The target is a RelE/ParE family toxin from a type II toxin-antitoxin system of Azonexus hydrophilus. Its binding site combines a helical surface with neighbouring loops.

Target sequence: MKLRFLPLARVELRAATAYYKAINPELAVTFKNEALDVRKLIEQHPEAWHPVELPYRQCRFHRFPYAFIYEVLETEIIVVAVPHLMQKPGYWHDRLGL

Starting nanobody sequence: QVKLEESGGGSVQTGGSLRLTCAASGRTFDVDMYGWFRQAPGKEREFVSGIFVLSGFRGYADSVKGRFTISRDNAKNTVDLQMNSLKPEDTAIYYCAAIEPGPGGYPPAKIKYWGQGTQVTVSS

The predicted pose of the binder on its target:
């Protein structure tokens, strides 16, 4: 099943990656590898994580304090946000008209 | 709102060890990562090691891997850096940092909370 990022979610992922790269390039590599691992888990098991708010599901990173918020559609998976876990839940609703 | 106090700096010979301690106080609830940074004379401040509060995951700069160990004591609210096999190039002022997330899910524009620094000098 194909997975893609909404524009603002892609911006969030890139911003987090750039932040860790500015601290230390190896932190950024580790972050990117974990993002790839989480992407693979979602692609392999799209419905393994319960919705945090229907229809949206959350898969957490376990090293870095981030998650992917995503929706499973008929032929694709859409990552709608890449939140920091200490941020207010649901800040991403406005980008979706919610 | 977060106060950081480093201690444990000093002078040692090449091959020696030092243990730095960073005591964190104040409003530490929002801190997601503690870090150690260092600045040698005439150089920019560089990352040494960090520890993520939620997961306990530890990061290290390549130059210190295998020699330095970061640890955190939740009860004492301290972050320690054990420095072994010290080399003259480790000579620097070492700073503790506390990192909070930025607004709206973005990283912060800059690291806001720093200690005053502690000098580490390694002689040949």
């Amino acid at each position: 099943m194909k997975l893609r990022f909404l524009p603002l979610a892609r911006v969030e992922l890139r911003a987090a990656t750039a932040y860790y790269k500015a601290i230390n390039p190896e932190l950024a590599v580790t972050f990117k590898n974990e993002a790839l691992d989480v992407r693979k888990l979602i692609e392999q098991h799209p419905e393994a994580w319960h919705p945090v708010e229907l229809p949206y599901r959350q898969c957490r990173f376990h090293r870095f304090p981030y998650a992917f918020i995503y929706e499973v559609l008929e032929t694709e998976i859409i990552v709608v946000a890449v939140p920091h876990l200490m941020q207010k839940p649901g800040y991403w609703h406005d980008r979706l008209g919610l | 709102q977060v106060k950081l106090e480093e201690s444990g700096g000093g002078s040692v010979q090449t091959g020696g060890s030092l243990r730095l301690t960073c005591a964190a106080s104040g409003r530490t609830f929002d801190v997601d990562m503690y870090g150690w940074f260092r600045q040698a004379p005439g150089k920019e401040r560089e990352f040494v090691s960090g520890i993520f509060v939620l997961s306990g995951f530890r990061g290290y700069a390549d130059s210190v891997k295998g020699r330095f160990t970061i640890s955190r004591d939740n009860a004492k609210n301290t972050v320690d850096l054990q420095m072994n096999s010290l080399k003259p190039e480790d000579t620097a002022i070492y700073y503790c940092a506390a990192i909070e997330p930025g607004p709206g899910g973005y990283p912060p524009a800059k690291i806001k909370y720093w200690g005053q620094g502690t000098q580490v000098t390694v002689s040949s």

Every structure and binding outcome here is a computer prediction, not a measurement. Numbering runs sequentially along each chain, without an antibody scheme. Edited residues are always the binder's, and those they touch are the target's.

Problem: Framework Gly59 only grazes target Leu27. What does tyrosine in place of Gly59 do?

Solution: The mutant ranks higher than the start and becomes the parent sequence, the best design so far. Tyr59 lies against target Glu26 and Leu27 and hydrogen-bonds to their backbones. Its ring probably fills space that glycine leaves empty.

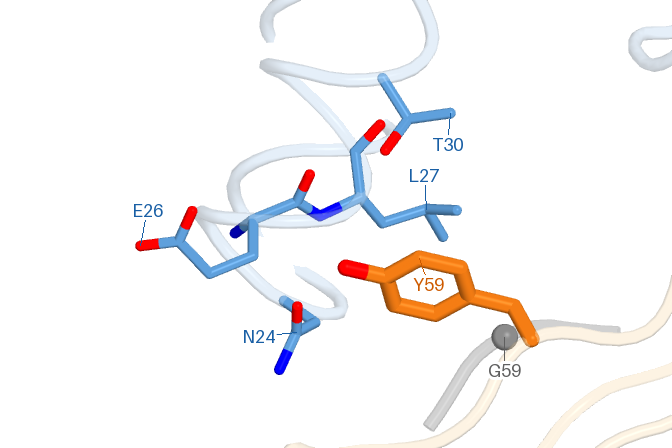
Tyrosine (orange) in place of Gly59 (gray), with target Glu26, Leu27 and Thr30 (blue). In every panel, a dashed line is a polar contact in that particular model; the text counts only contacts that most of the models share.

Problem: Lys110 in CDR3 has no stable target contact. How does leucine in its place fare?

Solution: It ranks lower and is dropped. Leu110 meets target Tyr19 and Ile23, but other binder residues lose contacts with Leu85, Met86 and Gln87, which may outweigh the gain.

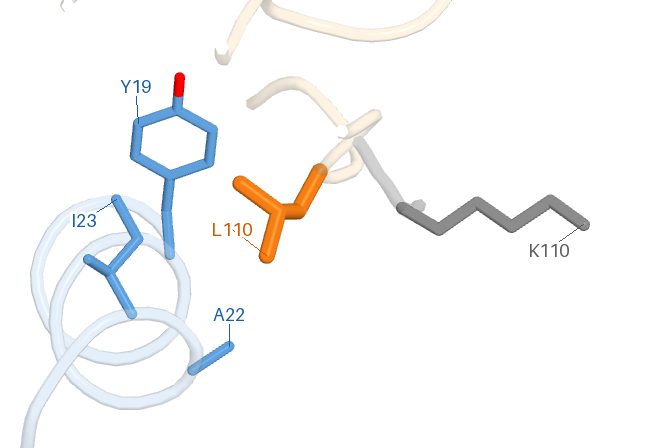
Leucine in place of Lys110, with target Tyr19, Ala22 and Ile23.

Problem: Ser55 in CDR2 hydrogen-bonds to the backbone of target Arg63, Met33 in CDR1 brushes Leu27, and Glu100 in CDR3 lacks a steady partner. What comes of threonine in place of Ser55, leucine in place of Met33 and methionine in place of Glu100?

Solution: This mutant ranks higher, and all three edits carry forward. Thr55 keeps the hydrogen bond and reaches target Pro65, plausibly through its extra methyl group. Leu33 and Met100 make only glancing contact, while binder Asp32 gains a hydrogen bond to target Tyr19. No single edit can be credited.

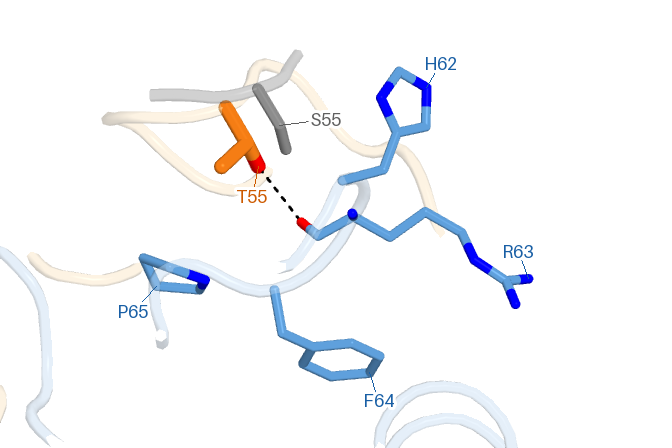
Threonine in place of Ser55, with target Arg63 and Pro65.

Problem: In CDR1, Asp30 grazes target Met86 and Asp32 hydrogen-bonds to Tyr19 and His84; Phe57 in CDR2 rests on Arg63 and Phe64. What about isoleucine in place of Asp30, phenylalanine in place of Asp32 and lysine in place of Phe57?

Solution: The mutant ranks far lower, and no reliable pose emerges. Losing both hydrogen bonding and aromatic packing is a possible cause.

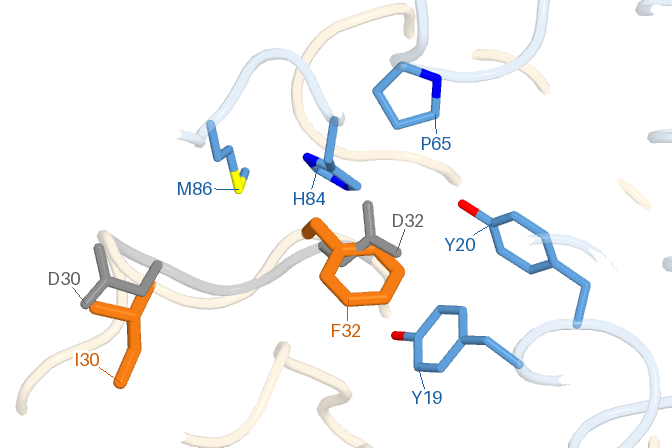
Phenylalanine in place of Asp32 and isoleucine in place of Asp30, overlaid on the parent pose, with target Tyr19, His84 and Met86.

Problem: Phe57 touches target Arg63 and Phe64. What happens with glycine in its place?

Solution: The design ranks lower. Gly57 hardly reaches Arg63 and leaves Phe64 altogether, suggesting that the ring supplies useful packing against this target loop.

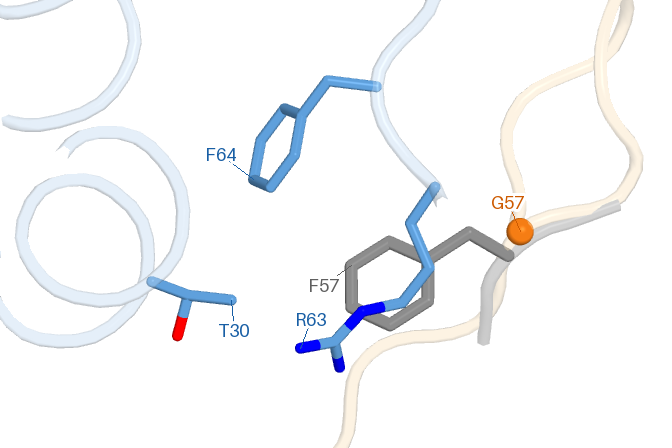
Glycine in place of Phe57, with target Thr30, Arg63 and Phe64.

Problem: Leu54 in CDR2 contacts target Pro65, Leu85 and Met86, Asp30 brushes Met86, and Pro108 in CDR3 sits on Ala15 and Tyr19. How do methionine in place of Leu54, glycine in place of Asp30 and serine in place of Pro108 fare?

Solution: Together they rank higher and enter the parent sequence. Met54 and Gly30 keep the earlier contacts, Ser108 has no steady partner, and binder Pro107 picks up target Tyr19. Flexible methionine may fit the nonpolar patch better, but the contacts do not settle the cause.

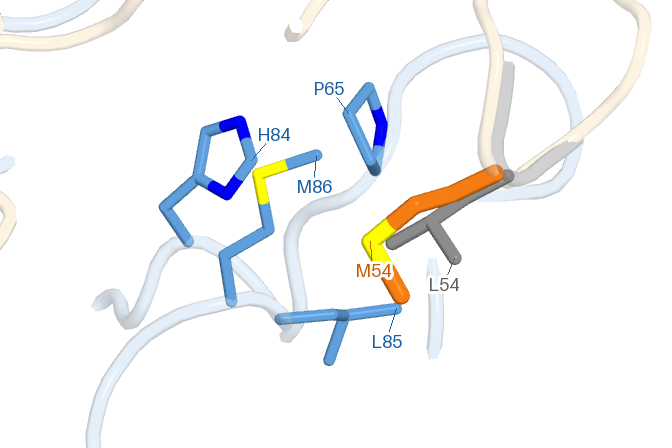
Methionine in place of Leu54, with target Pro65, Leu85 and Met86.

Problem: Tyr34 in CDR1 and Lys110 and Lys112 in CDR3 lack stable target contacts. What follows from valine in place of Tyr34, leucine in place of Lys110 and isoleucine in place of Lys112?

Solution: The mutant ranks about level, so the parent sequence stays. Leu110 covers target Tyr19, Ala22 and Ile23, while binder Pro107 loses Ala15 and Tyr19, perhaps an even trade.

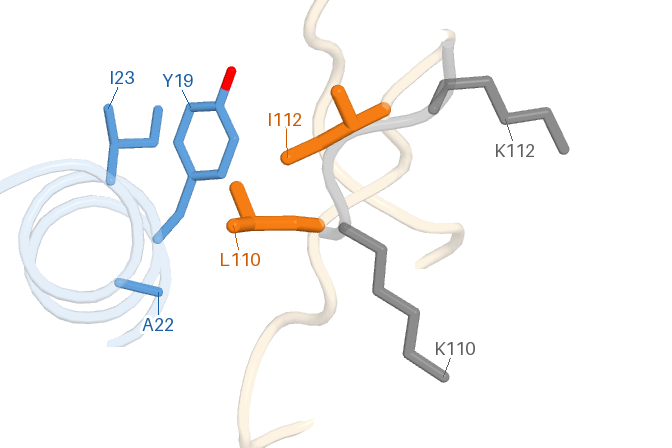
Leucine in place of Lys110 and isoleucine in place of Lys112, with target Tyr19, Ala22 and Ile23.

Problem: Ala109 in CDR3 skims target Tyr19; Phe29 in CDR1 and Lys112 touch nothing steadily. What about arginine in place of Ala109, serine in place of Phe29 and isoleucine in place of Lys112?

Solution: The rank hardly moves, and the edits are dropped. None of the new side chains engages the target firmly, although binder Lys110 now meets Tyr19 and Ala22.

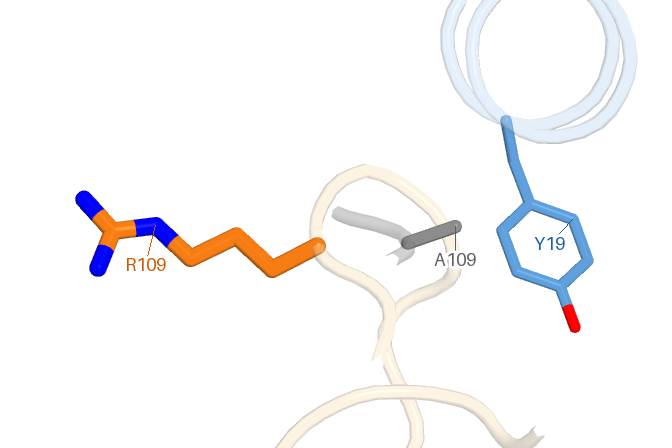
Arginine in place of Ala109, with target Tyr19.

Problem: Gly30 grazes target Met86, Thr55 contacts Arg63 and Pro65, and Tyr59 spans Glu26, Leu27 and Thr30. What happens with aspartate in place of Gly30, serine in place of Thr55 and glycine in place of Tyr59?

Solution: These reversions rank far lower. Asp30 leans on Met86, but Ser55 loses Pro65, and Gly59 gives up the tyrosine's packing and hydrogen bond. Given its earlier effect alone, Tyr59 probably accounts for part of the fall.

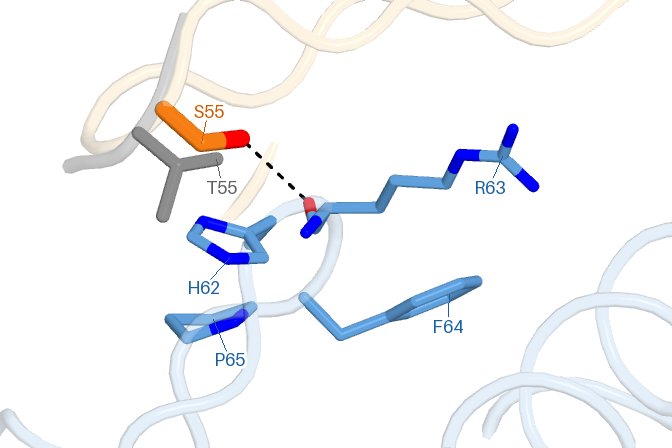
Serine in place of Thr55, with target Arg63 and Pro65.

Problem: Lys110 still has no steady partner. How does leucine in its place fare alone in the current parent sequence?

Solution: It ranks about the same and is not kept. Leu110 touches target Tyr19, this time without losses elsewhere, so its effect seems to depend on the surrounding sequence.

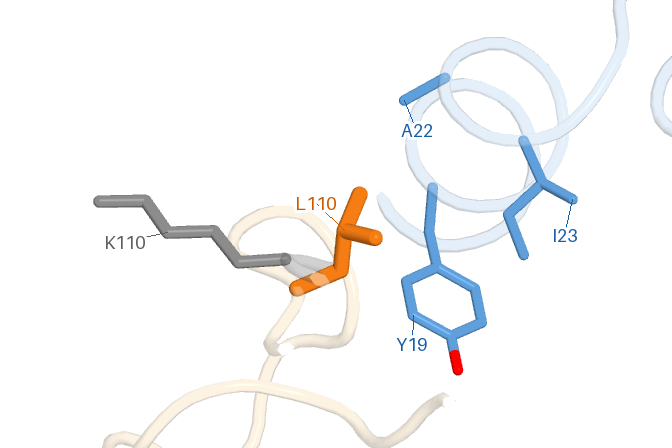
Leucine in place of Lys110, with target Tyr19, Ala22 and Ile23.

Problem: Ala109 lightly touches target Tyr19. What does arginine in its place do alone?

Solution: The mutant ranks alongside the parent sequence, which stays. Arg109 merely brushes target Ala22, suggesting a peripheral position.

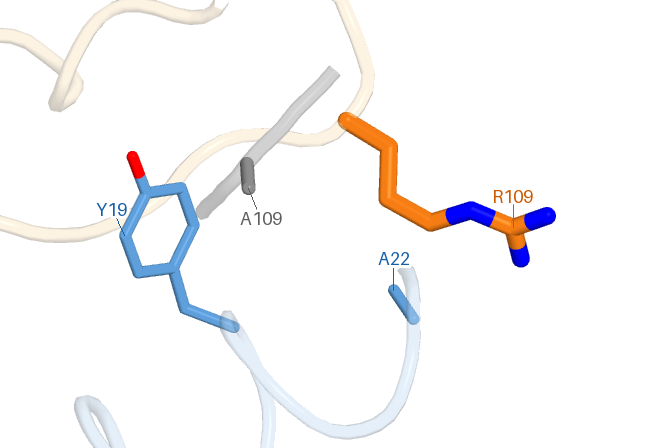
Arginine in place of Ala109, with target Tyr19 and Ala22.

Problem: Phe57 contacts target Thr30, Arg63 and Phe64; Tyr59 covers Glu26, Leu27 and Thr30; Pro107 in CDR3 meets Ala15 and Tyr19. What about glycine in place of Phe57, threonine in place of Tyr59 and tryptophan in place of Pro107?

Solution: The result ranks far lower, and the pose shifts. Gly57 grazes Arg63, Thr59 retains only Leu27, and Trp107 lies against target Gln87. Removing two neighbouring rings likely costs packing, though tryptophan's bulk may contribute.

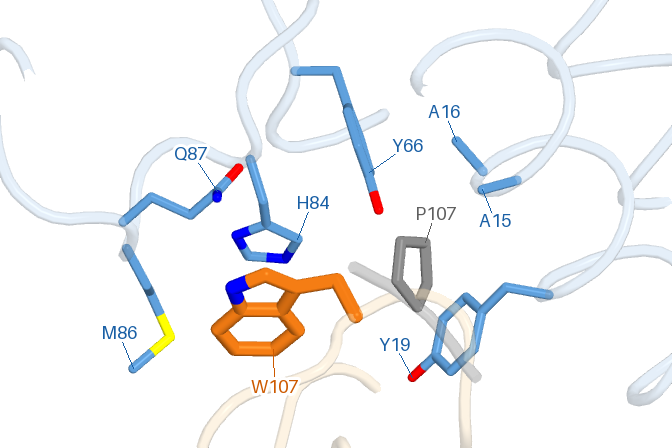
Tryptophan in place of Pro107, with target Ala15, Tyr19 and Gln87.

Problem: Tyr59 hydrogen-bonds to target Glu26. In CDR3, the Gly104 backbone bonds to Gln87, and Gly105 skims His84 and Gln87. How do leucine in place of Tyr59, alanine in place of Gly104 and proline in place of Gly105 fare?

Solution: They rank lower. Both hydrogen bonds disappear, Leu59 touches only target Leu27, Ala104 meets Tyr91, and Pro105 makes faint contacts. Leucine lacks tyrosine's reach and hydroxyl, and replacing glycines may restrict the loop.

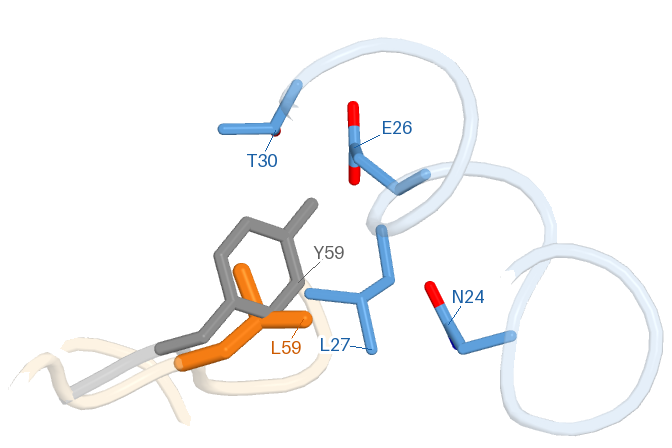
Leucine in place of Tyr59, with target Glu26, Leu27 and Thr30.

Problem: Asp32 hydrogen-bonds to target Tyr19, Tyr20 and His84; Met54 contacts Pro65, Leu85 and Met86; Ile99 in CDR3 rests on Tyr19 and Ile23. What comes of glycine in place of Asp32, leucine in place of Met54 and arginine in place of Ile99?

Solution: This mutant ranks far lower and cannot be placed with confidence. Earlier designs accommodate Leu54, so the likelier causes are the lost carboxylate and a new charge beside a nonpolar surface.

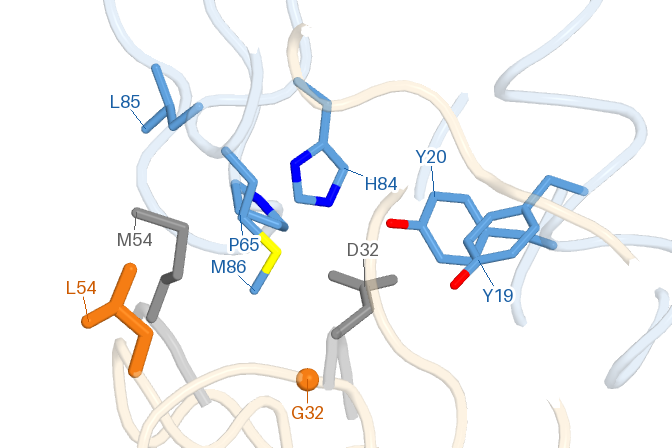
Leucine in place of Met54 and glycine in place of Asp32, overlaid on the parent pose, with target Tyr19, Pro65, His84 and Met86.

Problem: Tyr106 in CDR3 lies against target Glu12, while Lys110 and Lys112 lack steady partners. What happens with asparagine in place of Tyr106, leucine in place of Lys110 and isoleucine in place of Lys112?

Solution: The mutant ranks higher and becomes the parent sequence. Leu110 covers target Tyr19, Ala22 and Ile23, Asn106 grazes Gln87, and Ile112 has no stable contact. Leucine suits that nonpolar patch, but brings no gain in earlier mutants, so Asn106 or the combination may matter.

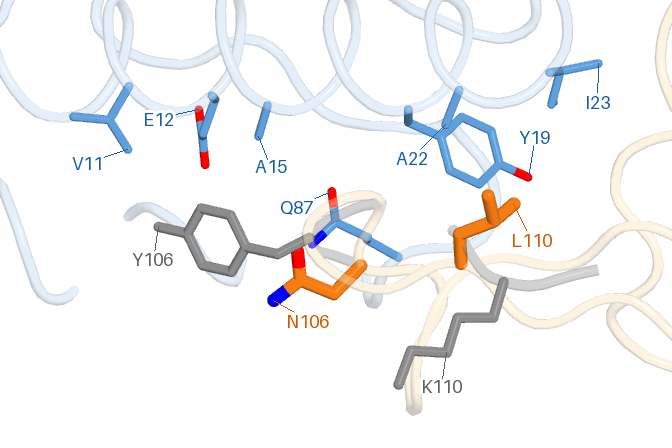
Asparagine in place of Tyr106 and leucine in place of Lys110, with target Glu12, Tyr19, Ile23 and Gln87.

Problem: Asp32 bonds to target Tyr19, Tyr20 and His84. What does glycine in its place do alone?

Solution: It ranks far lower. Gly32 makes no steady contact, and binder Tyr59 loses its bond to target Glu26. The carboxylate, able to accept several hydrogen bonds, appears to anchor the interface.

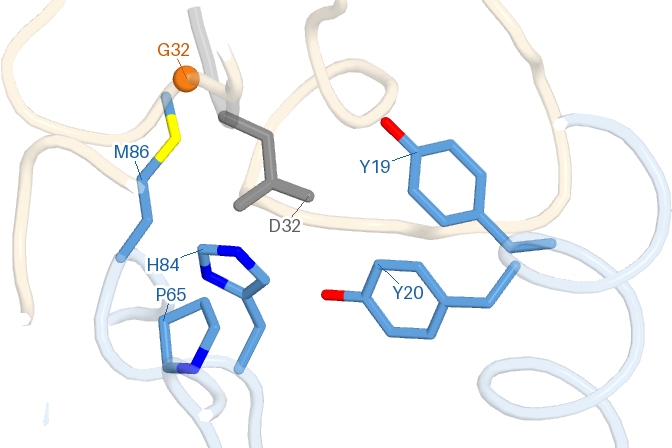
Glycine in place of Asp32, with target Tyr19, Tyr20 and His84.

Problem: Gly30 brushes target Met86; Phe57 contacts Thr30, Arg63 and Phe64; Pro107 sits on Ala16 and Tyr19. What about tyrosine in place of Gly30 and valine in place of both Phe57 and Pro107?

Solution: The design ranks far lower. Tyr30 only skims Met86, Val107 meets target Ala15 and Tyr19, and Val57 keeps just Arg63. Binder Tyr59 also loses Glu26. The missing ring at 57 is a plausible contributor, as with glycine there.

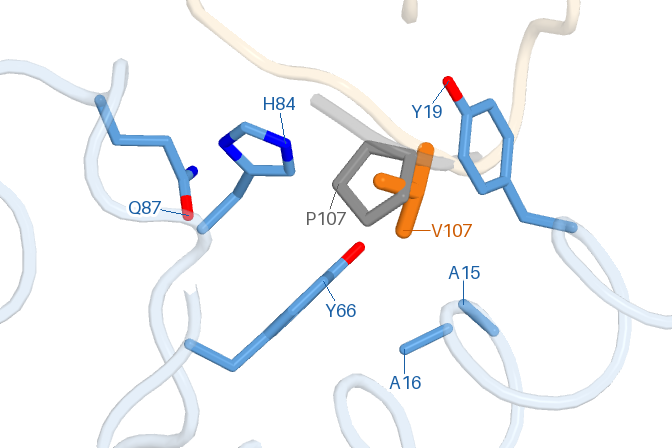
Valine in place of Pro107, with target Ala15, Ala16 and Tyr19.

The best design carries Gly30, Leu33, Met54, Thr55, Tyr59, Met100, Asn106, Ser108, Leu110 and Ile112. It ranks far higher than the start, with a confidently predicted interface.

Final sequence: QVKLEESGGGSVQTGGSLRLTCAASGRTFGVDLYGWFRQAPGKEREFVSGIFVMTGFRYYADSVKGRFTISRDNAKNTVDLQMNSLKPEDTAIYYCAAIMPGPGGNPSALIIYWGQGTQVTVSS

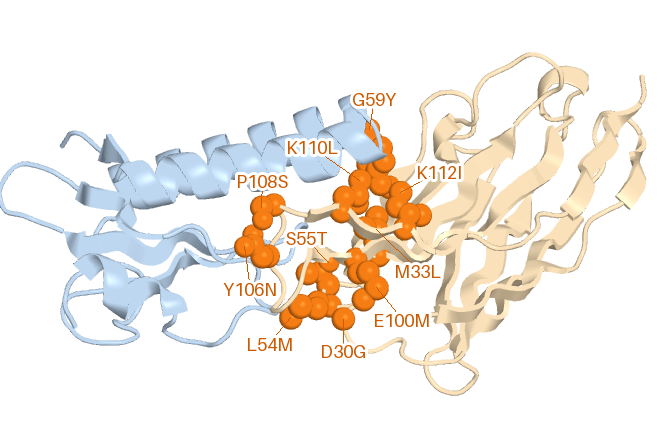
The final complex, with the target pale blue, the binder pale orange and side chains that differ from the start as orange spheres.

For this target, the predictions favor a binder with aspartate at 32 to hydrogen-bond with target Tyr19, Tyr20 and His84, an aromatic ring at 57 against Arg63 and Phe64, and tyrosine at 59 along the helix bearing Glu26, Leu27 and Thr30. More tentatively, since they improve the rank only alongside other edits, they favor methionine at 54 and threonine at 55 near target Pro65, and leucine at 110 near Ile23. They argue against stripping the side chain from 32 or shrinking the rings at 57 and 59, and show no benefit from arginine at 109.